The target was the NifU-like protein from Rhodoblastus acidophilus.

Target sequence: MSDDEMLSVIAQCIDEARPGIQADGGDIALLGVKGQRIEVKLTGKCLTCALAGQTLGALRKKIMQRIDRPLMVVPVMA

Starting nanobody, numbered sequentially along the chain: QVQLVESGGGLVQAGDSLRLSCAASGRTPRFFMQGWFRQALGKEREFVAVINTVLDRTYYTDSVKGRFTISRDNAKNTVYLQMNSLKPEDTAVYYCARSTRYYGVGGRSAGDFNYWGQGTQVTVSS

Co-folded model of the target and the binder:
Amino acid sequence: MSDDEMLSVIAQCIDEARPGIQADGGDIALLGVKGQRIEVKLTGKCLTCALAGQTLGALRKKIMQRIDRPLMVVPVMA
Amino acid sequence: QVQLVESGGGLVQAGDSLRLSCAASGRTPRFFMQGWFRQALGKEREFVAVINTVLDRTYYTDSVKGRFTISRDNAKNTVYLQMNSLKPEDTAVYYCARSTRYYGVGGRSAGDFNYWGQGTQVTVSS
């Protein structure tokens, strides 16, 4: 899988997850992929530690169903 | 360090065509969204067109569909807006905008874009 194909799959997973995140009063944006780290920005009510962890864990699980690589979803403060 | 520079604006007659260009210079990051907004006198800035570079999709506001075409030339790091069948209501300052953030399908809010050009005036007389 090329880097562009991988990025497209990640973007699709974010698009699928985004409505649920928005319903909880938050939002998410993809910032990029560095090595095995998928960098995202979380905003809104989903900034609390417990809720953010559940959100990012669910997103990672969705991505790992489609991409056969060890990837992590990591929130970045920028 | 990134500069977006619009060109190609001007004064034209209704029915004419113009092509706007937006060249990026300097050390450029990866842009996930590349697009155009416009602001008519006394109005809020509005979305015109965008390229989602991750999914290779384009989106247009309804009033320009079929008349305007957004495209890009990656070798020149340039985004274009081909504007055909121009109308007086297209008169506005046109801003190119790009984003290093992917906000999903469409990316149509000005707040989704973190890089902006200075703007180029397009005036369409009847």
């Amino acid at each position: 899988m090329s880097d562009d194909e991988m990025l497209s799959v990640i973007a699709q997973c974010i698009d699928e997850a985004r409505p649920g995140i928005q319903a909880d009063g938050g939002d998410i944006a993809l910032l990029g992929v560095k090595g095995q780290r998928i960098e995202v920005k979380l905003t809104g009510k989903c900034l609390t530690c417990a809720l953010a962890g559940q959100t990012l864990g669910a997103l990672r699980k969705k991505i790992m169903q489609r991409i056969d690589r060890p990837l992590m979803v990591v929130p970045v403060m920028a | 360090q990134v500069q977006l520079v619009e060109s190609g604006g001007g004064l034209v007659q209704a029915g004419d065509s113009l092509r706007l260009s937006c060249a990026a210079s300097g050390r450029t990051p990866r842009f996930f969204m590349q697009g155009w907004f416009r602001q008519a006198l006394g109005k809020e800035r509005e979305f015109v067109a965008v390229i989602n570079t991750v999914l290779d999709r384009t989106y247009y506001t309804d009033s320009v569909k079929g008349r305007f075409t957004i495209s890009r030339d990656n070798a020149k790091n340039t985004v274009y807006l081909q504007m055909n069948s121009l109308k007086p209501e297209d008169t506005a300052v046109y801003y190119c905008a790009r984003s290093t953030r992917y906000y999903g399908v469409g990316g149509r809010s000005a707040g989704d874009f973190n890089y902006w050009g200075q703007g180029t005036q397009v005036t369409v007389s009847s």

All structures and binding effects described here were predicted by computation, and none was measured in an experiment.

## Trial 1: T100I/Y103W

Both mutations fell in the binder's CDR3 loop. T100 grazed target L30 and L31, while Y103 rested against target A29 and hydrogen-bonded through its backbone to target R18.

Compared with the starting design, the pair was predicted to be very harmful. The variant could not be placed reliably on the target, leaving no new contacts to inspect. The extra bulk may have crowded the loop.

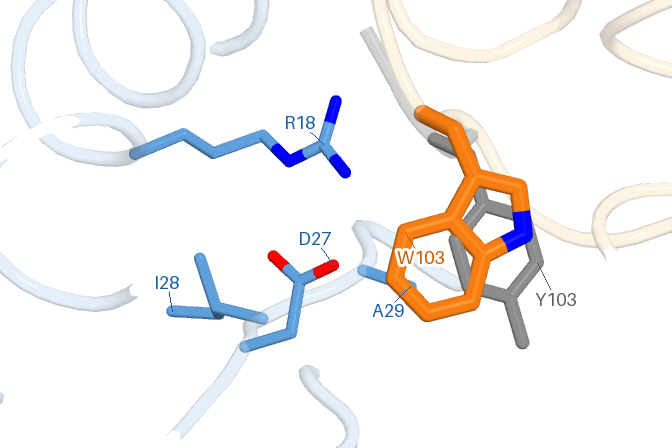
Y103W near target R18, D27, I28 and A29, with the old side chain in gray, the new one in orange and target residues in blue. Each close-up shows one of several predicted models, with close polar atoms joined by dashes; some don't hold up in repeat predictions, and the text doesn't count them.

## Trial 2: F32Y/R101G

In CDR1, binder F32 touched target L31. In CDR3, R101 lay against target L31 and K41 and hydrogen-bonded to the backbone of target A78.

These mutations were predicted to do severe harm, and no dependable binding pose emerged. Glycine removes the whole side chain and frees the backbone, which may have unsettled CDR3, although the added hydroxyl at position 32 could also have contributed.

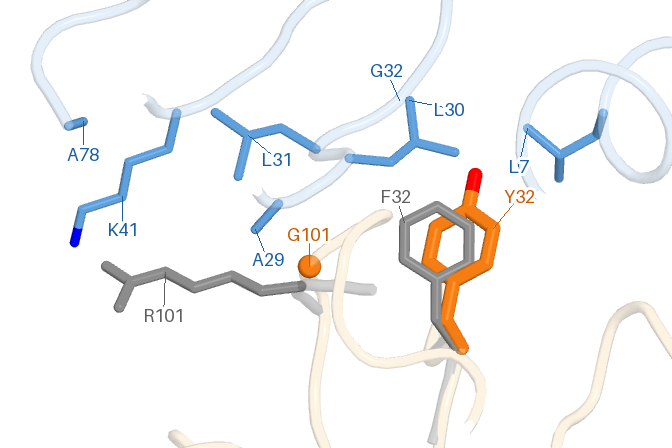
F32Y/R101G laid onto the earlier design's pose, near target L7, L31, K41 and A78.

## Trial 3: G107S

Binder G107, in CDR3, had no lasting contact with the target. Even so, serine there was predicted to be very harmful, leaving the binder's placement uncertain. The contacts did not explain why, though the starting loop may have relied on glycine's flexibility.

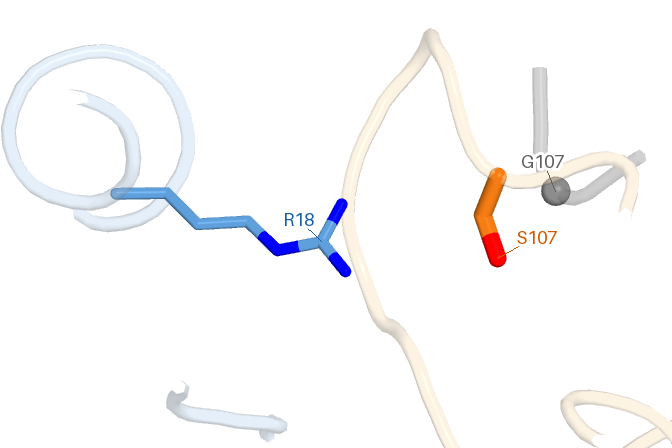
G107S shown with target R18.

## Trial 4: Q34A/R101T

Binder Q34, in CDR1, made no consistent target contact. R101 touched target L31 and bonded to the backbone of target A78, but also held its positive charge close to that of target K41.

The pair was predicted to be helpful and gave the best design so far. T101 kept the contact with target L31 and gave up the others, while A34 stayed off the interface. Binder R57 gained a salt bridge with target D15, and V54 and L55 picked up target S8 and A11, respectively. Binder F32 lost target L31.

Threonine plausibly eased the charge repulsion while preserving some packing, but an indirect benefit from Q34A could not be excluded.

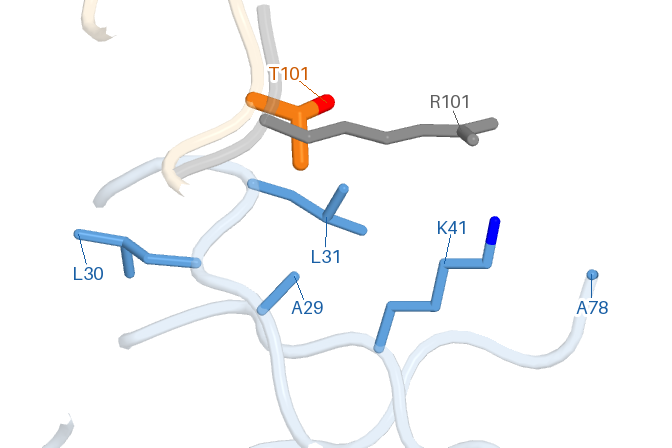
R101T beside target L31, K41 and A78.

## Trial 5: R30L/G104D

Binder R30, in CDR1, formed a salt bridge with target D4 and leaned on target L7. G104, in CDR3, only brushed target D15 and R18.

The predicted effect was strongly harmful, with no reliable model of the complex. Leucine cannot form the salt bridge, and aspartate may have brought a negative charge too near target D15. Either could have been responsible.

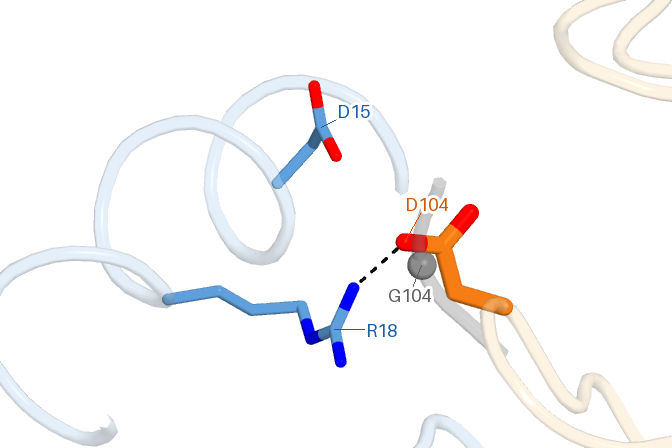
G104D near target D15 and R18.

## Trial 6: V54L/L55G

These CDR2 neighbors lay along a target helix, with V54 against its L7 and S8, and L55 against its S8, A11 and Q12.

Changing both was predicted to be very harmful, and the binder no longer docked convincingly. Glycine probably left a gap over the helix that a larger residue next door could not fill.

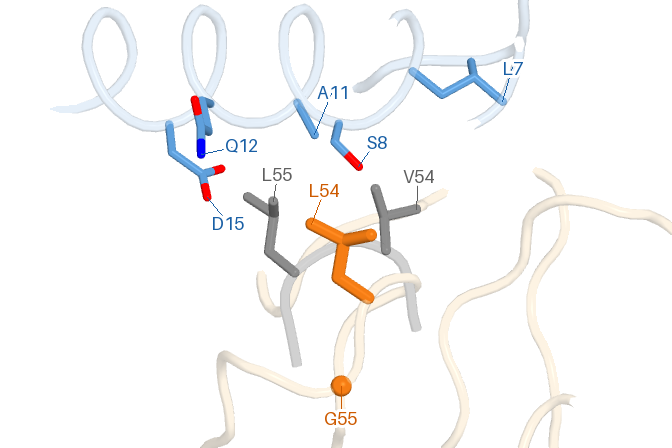
V54L/L55G laid onto the earlier design's pose, beside target L7, S8, A11 and Q12.

## Trial 7: V54I

This time binder V54, which touched target L7 and S8, changed alone. Isoleucine was predicted to be helpful and joined Q34A/R101T in the best design so far.

I54 packed steadily against only target S8, so added contacts did not explain the gain. Isoleucine keeps valine's branch next to the backbone and adds a carbon, which may have fitted the helix surface better.

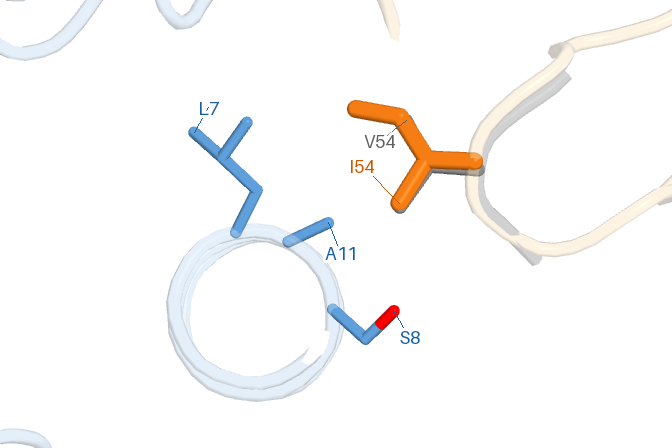
V54I against target L7, S8 and A11.

## Trial 8: F32Y/D112N

By this point, binder F32 sat against target L7 and G32. D112, in CDR3, had no regular partner on the target.

Together the mutations were predicted to be highly harmful. Y32 kept target G32 but lost target L7, which binder I54 now touched, and N112 remained out of contact. Binder R108 no longer sat near the like charge of target R18, a change that would ordinarily be welcome. These mixed shifts did not clearly account for so large a penalty.

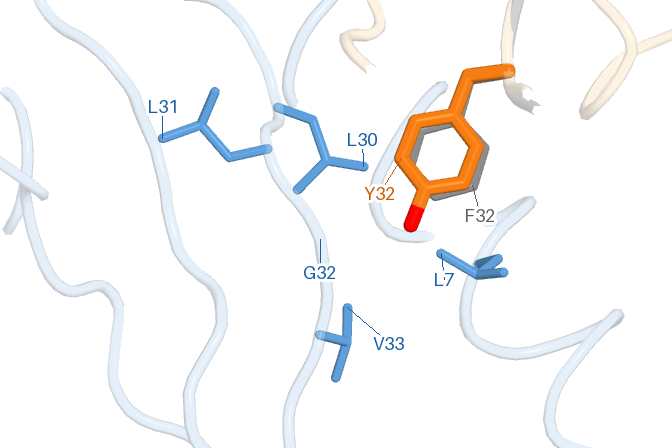
F32Y near target L7, L30, L31 and G32.

## Trial 9: R57H/G104E

Binder R57, in CDR2, supplied the salt bridge to target D15, and G104 lightly touched target D15 and R18.

This combination was predicted to be very harmful and yielded no trustworthy pose. Histidine is shorter than arginine and mostly neutral, while glutamate is negative. Target D15 may therefore have lost an attractive partner and gained a repulsive neighbor at once.

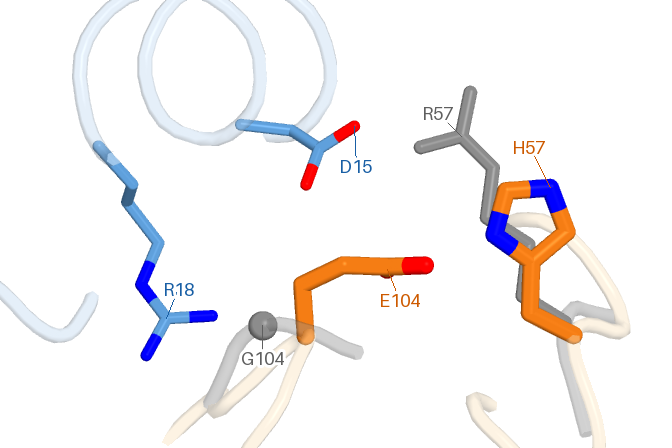
R57H/G104E around target D15 and R18.

## Trial 10: N52D/V105P

Binder N52, in CDR2, had no persistent target contact, while the backbone of V105, in CDR3, hydrogen-bonded to target R18.

Predicted to be helpful, both mutations entered the best design so far. D52 stayed off the target, and P105 only skimmed target D15 and R18. The backbone of binder Y103 now bonded to target R18, and binder R108 was no longer near that positive charge. Target L7 gained binder I54 as a partner and lost R30.

Proline restricts the backbone and may have steadied a useful loop shape, though its effect could not be separated from that of N52D.

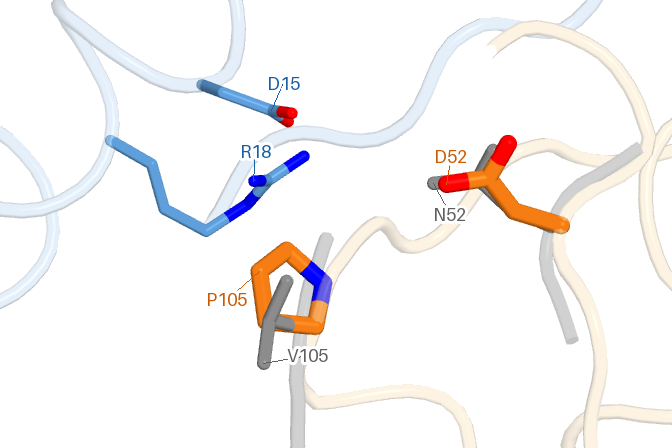
N52D/V105P shown with target D15 and R18.

## Trial 11: Y102F/Y103R

Binder Y102, in CDR3, nestled against target A11, D15 and L30. It also hydrogen-bonded to that aspartate and paired backbone to backbone with that leucine. Y103 covered target A29 and bonded through its backbone to target R18.

The double mutation was predicted to be severely harmful, with no credible docking. Phenylalanine lacks the hydroxyl that probably engaged target D15, and the new arginine may have been repelled by target R18.

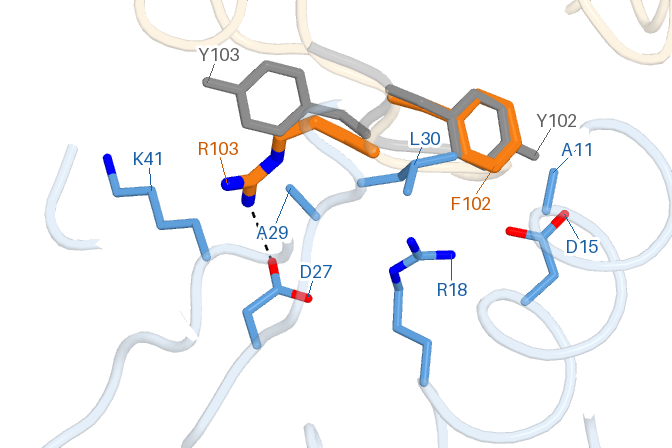
Y102F/Y103R among target A11, D15, R18, A29 and L30.

## Trial 12: T28S

Binder T28 sat in CDR1 without a stable target contact. Trimming it to serine was predicted to be harmless but brought no clear gain, so it was not kept. S28 did not engage the target either, suggesting that the missing methyl group mattered little.

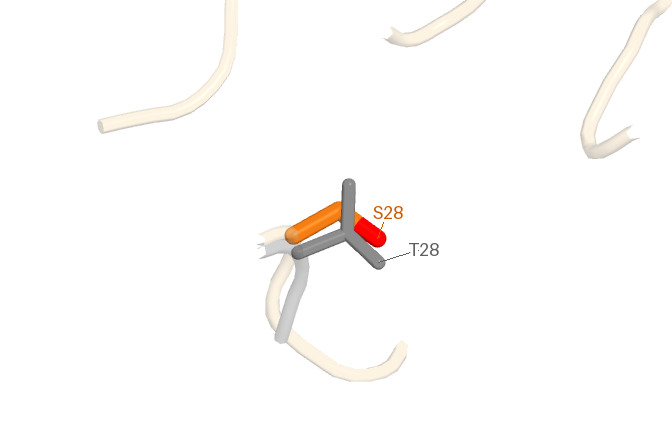
T28S, with no target residue close enough to be drawn.

## Trial 13: Y103H/G104F

Binder Y103 contacted target A29 and R18, while G104 just reached target D15 and R18. Replacing them was predicted to be harmful.

The pose shifted. F104 packed against target A11, I14, D15 and L30 and made a backbone bond to that leucine, much as Y102 had done. H103 met target L31, P105 met target R18 and A29, and I54 traded target A11 for D4. Binder F32 and T101 lost target G32 and L31, respectively. The new ring seemed to compete for Y102's site at the expense of packing elsewhere.

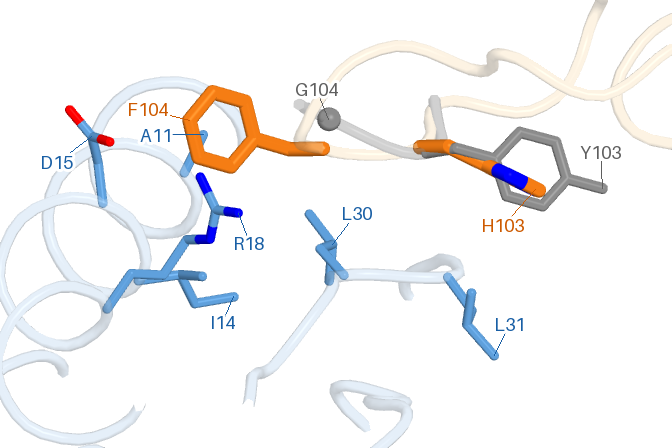
Y103H/G104F near target A11, I14, D15, L30 and L31, with the old binder laid onto the new pose.

## Trial 14: Y102F/Y103I

In the best design so far, Y102 still spanned target A11, D15 and L30, and Y103 held target A29 and R18.

This more hydrophobic pair was predicted to be very harmful, and no pose could be assigned with confidence. With no new charge to blame, suspicion fell on what it shared with trial 11: loss of the hydroxyl at binder position 102 and the ring at 103.

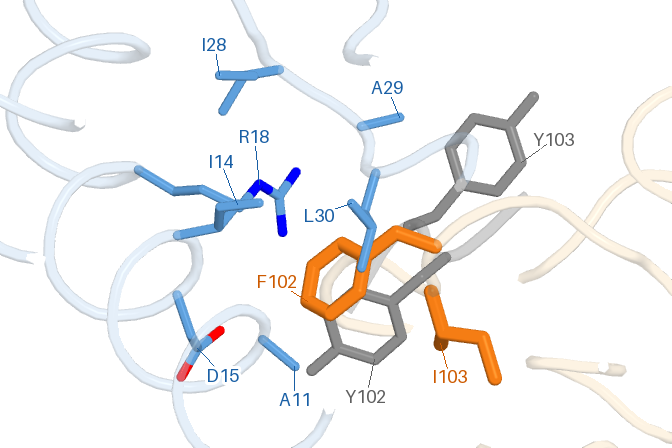
Y102F/Y103I beside target A11, D15, R18, A29 and L30.

## Trial 15: G104Q/P105Y

Binder G104 and P105 each made only glancing contact with target D15 and R18. Enlarging both was predicted to do substantial harm.

In a shifted pose, Q104 packed against target A11, I14, A29 and L30, with hydrogen bonds to target D15 and the backbones of target A11 and L30. Y105 bonded to target D15 and lay on target R18 and A29. However, binder F32, I54 and L55 lost target G32, A11 and S8, respectively. A richer CDR3 interface apparently could not make up for disturbing the other loops.

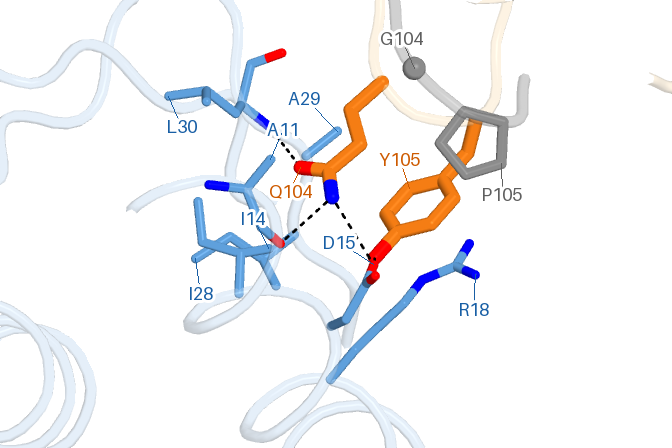
G104Q/P105Y near target A11, D15, R18, A29 and L30, with the old binder laid onto the new pose.

## Trial 16: G107S/N114D

Neither G107 nor N114, both in the binder's CDR3, touched the target consistently. The pair was predicted to be helpful and was carried into the best design so far.

S107 and D114 made no steady contacts either, so the interface offered no explanation. G107S alone had been predicted to be very harmful in trial 3. Perhaps N114D or the mutations adopted in between changed what the loop could accommodate.

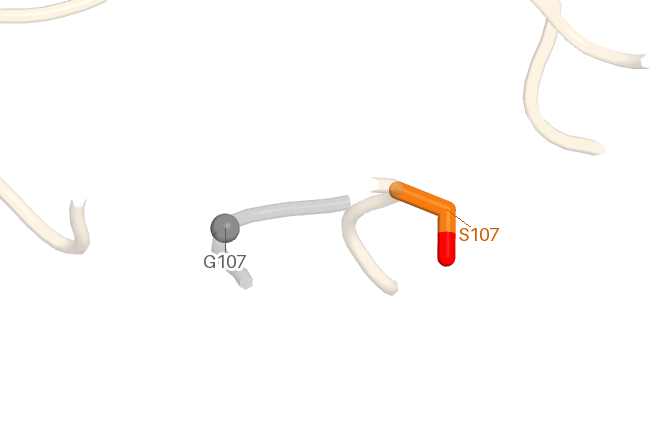
G107S with the old binder laid onto the new pose and no target residue close enough to be drawn.

## Trial 17: T28S/F32Y

In CDR1, binder T28 remained off the target, while F32 rested on target L7 and G32. The mutations were predicted to be harmless, leaving things about level, and were not adopted.

Y32 kept both contacts and added target L30. Tyrosine thus appeared tolerable here, suggesting that the penalties in trials 2 and 8 depended on the accompanying mutations or the earlier sequences.

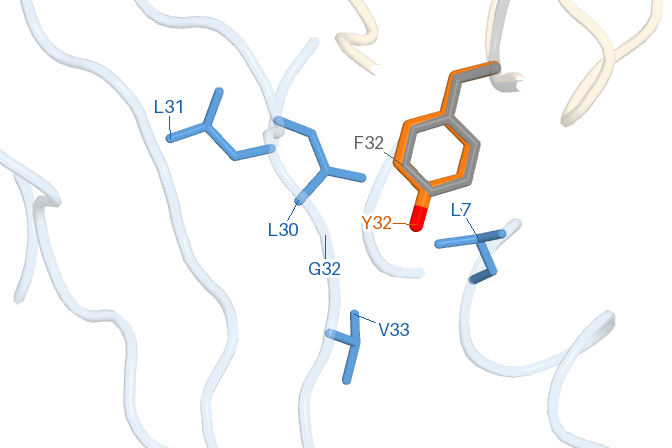
F32Y beside target L7, L30 and G32.

## Trial 18: Y102N/Y103F

Binder Y102 packed against target A11, D15 and L30 and hydrogen-bonded to the latter two, while Y103 engaged target A29 and R18.

The predicted result was very harmful. N102 retained only the backbone bond to target L30. F103 stayed on target A29 but lost the bond to target R18, and binder I54 lost its backbone bond to target S8. Asparagine was probably too small to bridge the target's helix and strand as tyrosine had, though Y103F may have shared the blame.

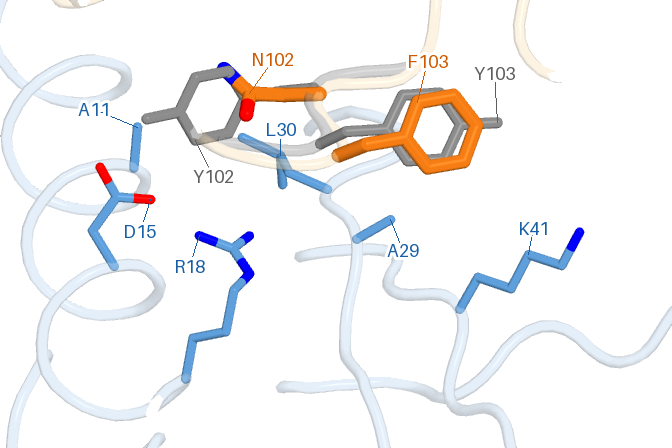
Y102N/Y103F among target A11, D15, R18, A29 and L30.

## The resulting design

The best design overall came from trial 16 and carried Q34A/N52D/V54I/R101T/V105P/G107S/N114D. Together, these mutations were predicted to be very helpful relative to the start, and the interface was modelled with confidence.

Final sequence: QVQLVESGGGLVQAGDSLRLSCAASGRTPRFFMAGWFRQALGKEREFVAVIDTILDRTYYTDSVKGRFTISRDNAKNTVYLQMNSLKPEDTAVYYCARSTTYYGPGSRSAGDFDYWGQGTQVTVSS

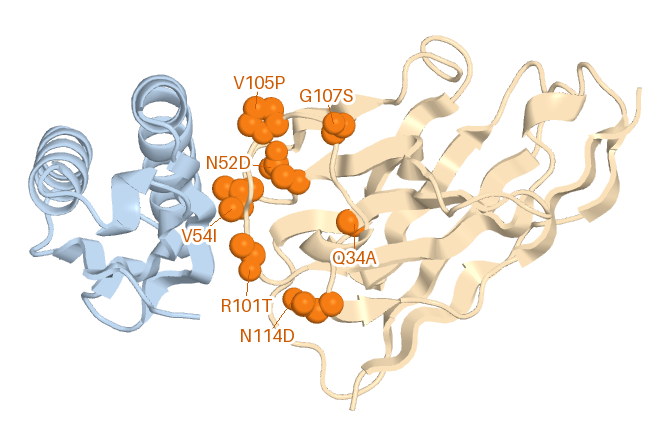
The whole final complex, with the target in pale blue, the binder in pale orange and side chains that differ from the start as orange spheres.

## What this target wants

The predictions favored a binder that joined the target's helix to its neighboring strand. Binder Y102 was central, with a ring against target A11, D15 and L30 and hydrogen bonds to the latter two. Beside it, Y103 covered target A29 and offered its backbone to target R18, while small, neutral T101 touched target L31.

Around this core, the favored design placed hydrophobic I54 and L55 along the target helix and an aromatic ring at position 32 against target L7 and G32. Positive R30 and R57 paired with target D4 and D15, respectively.

The predictions argued against replacing the two CDR3 tyrosines together, stripping binder position 55 or 101 to glycine, and perhaps putting positive charge beside target K41. They also favored keeping binder G104 next to P105: variants with an acid at 104 had no reliable pose, and those with phenylalanine or glutamine shifted it unfavorably. Most of these lessons came from paired mutations, so each residue's share remained an inference.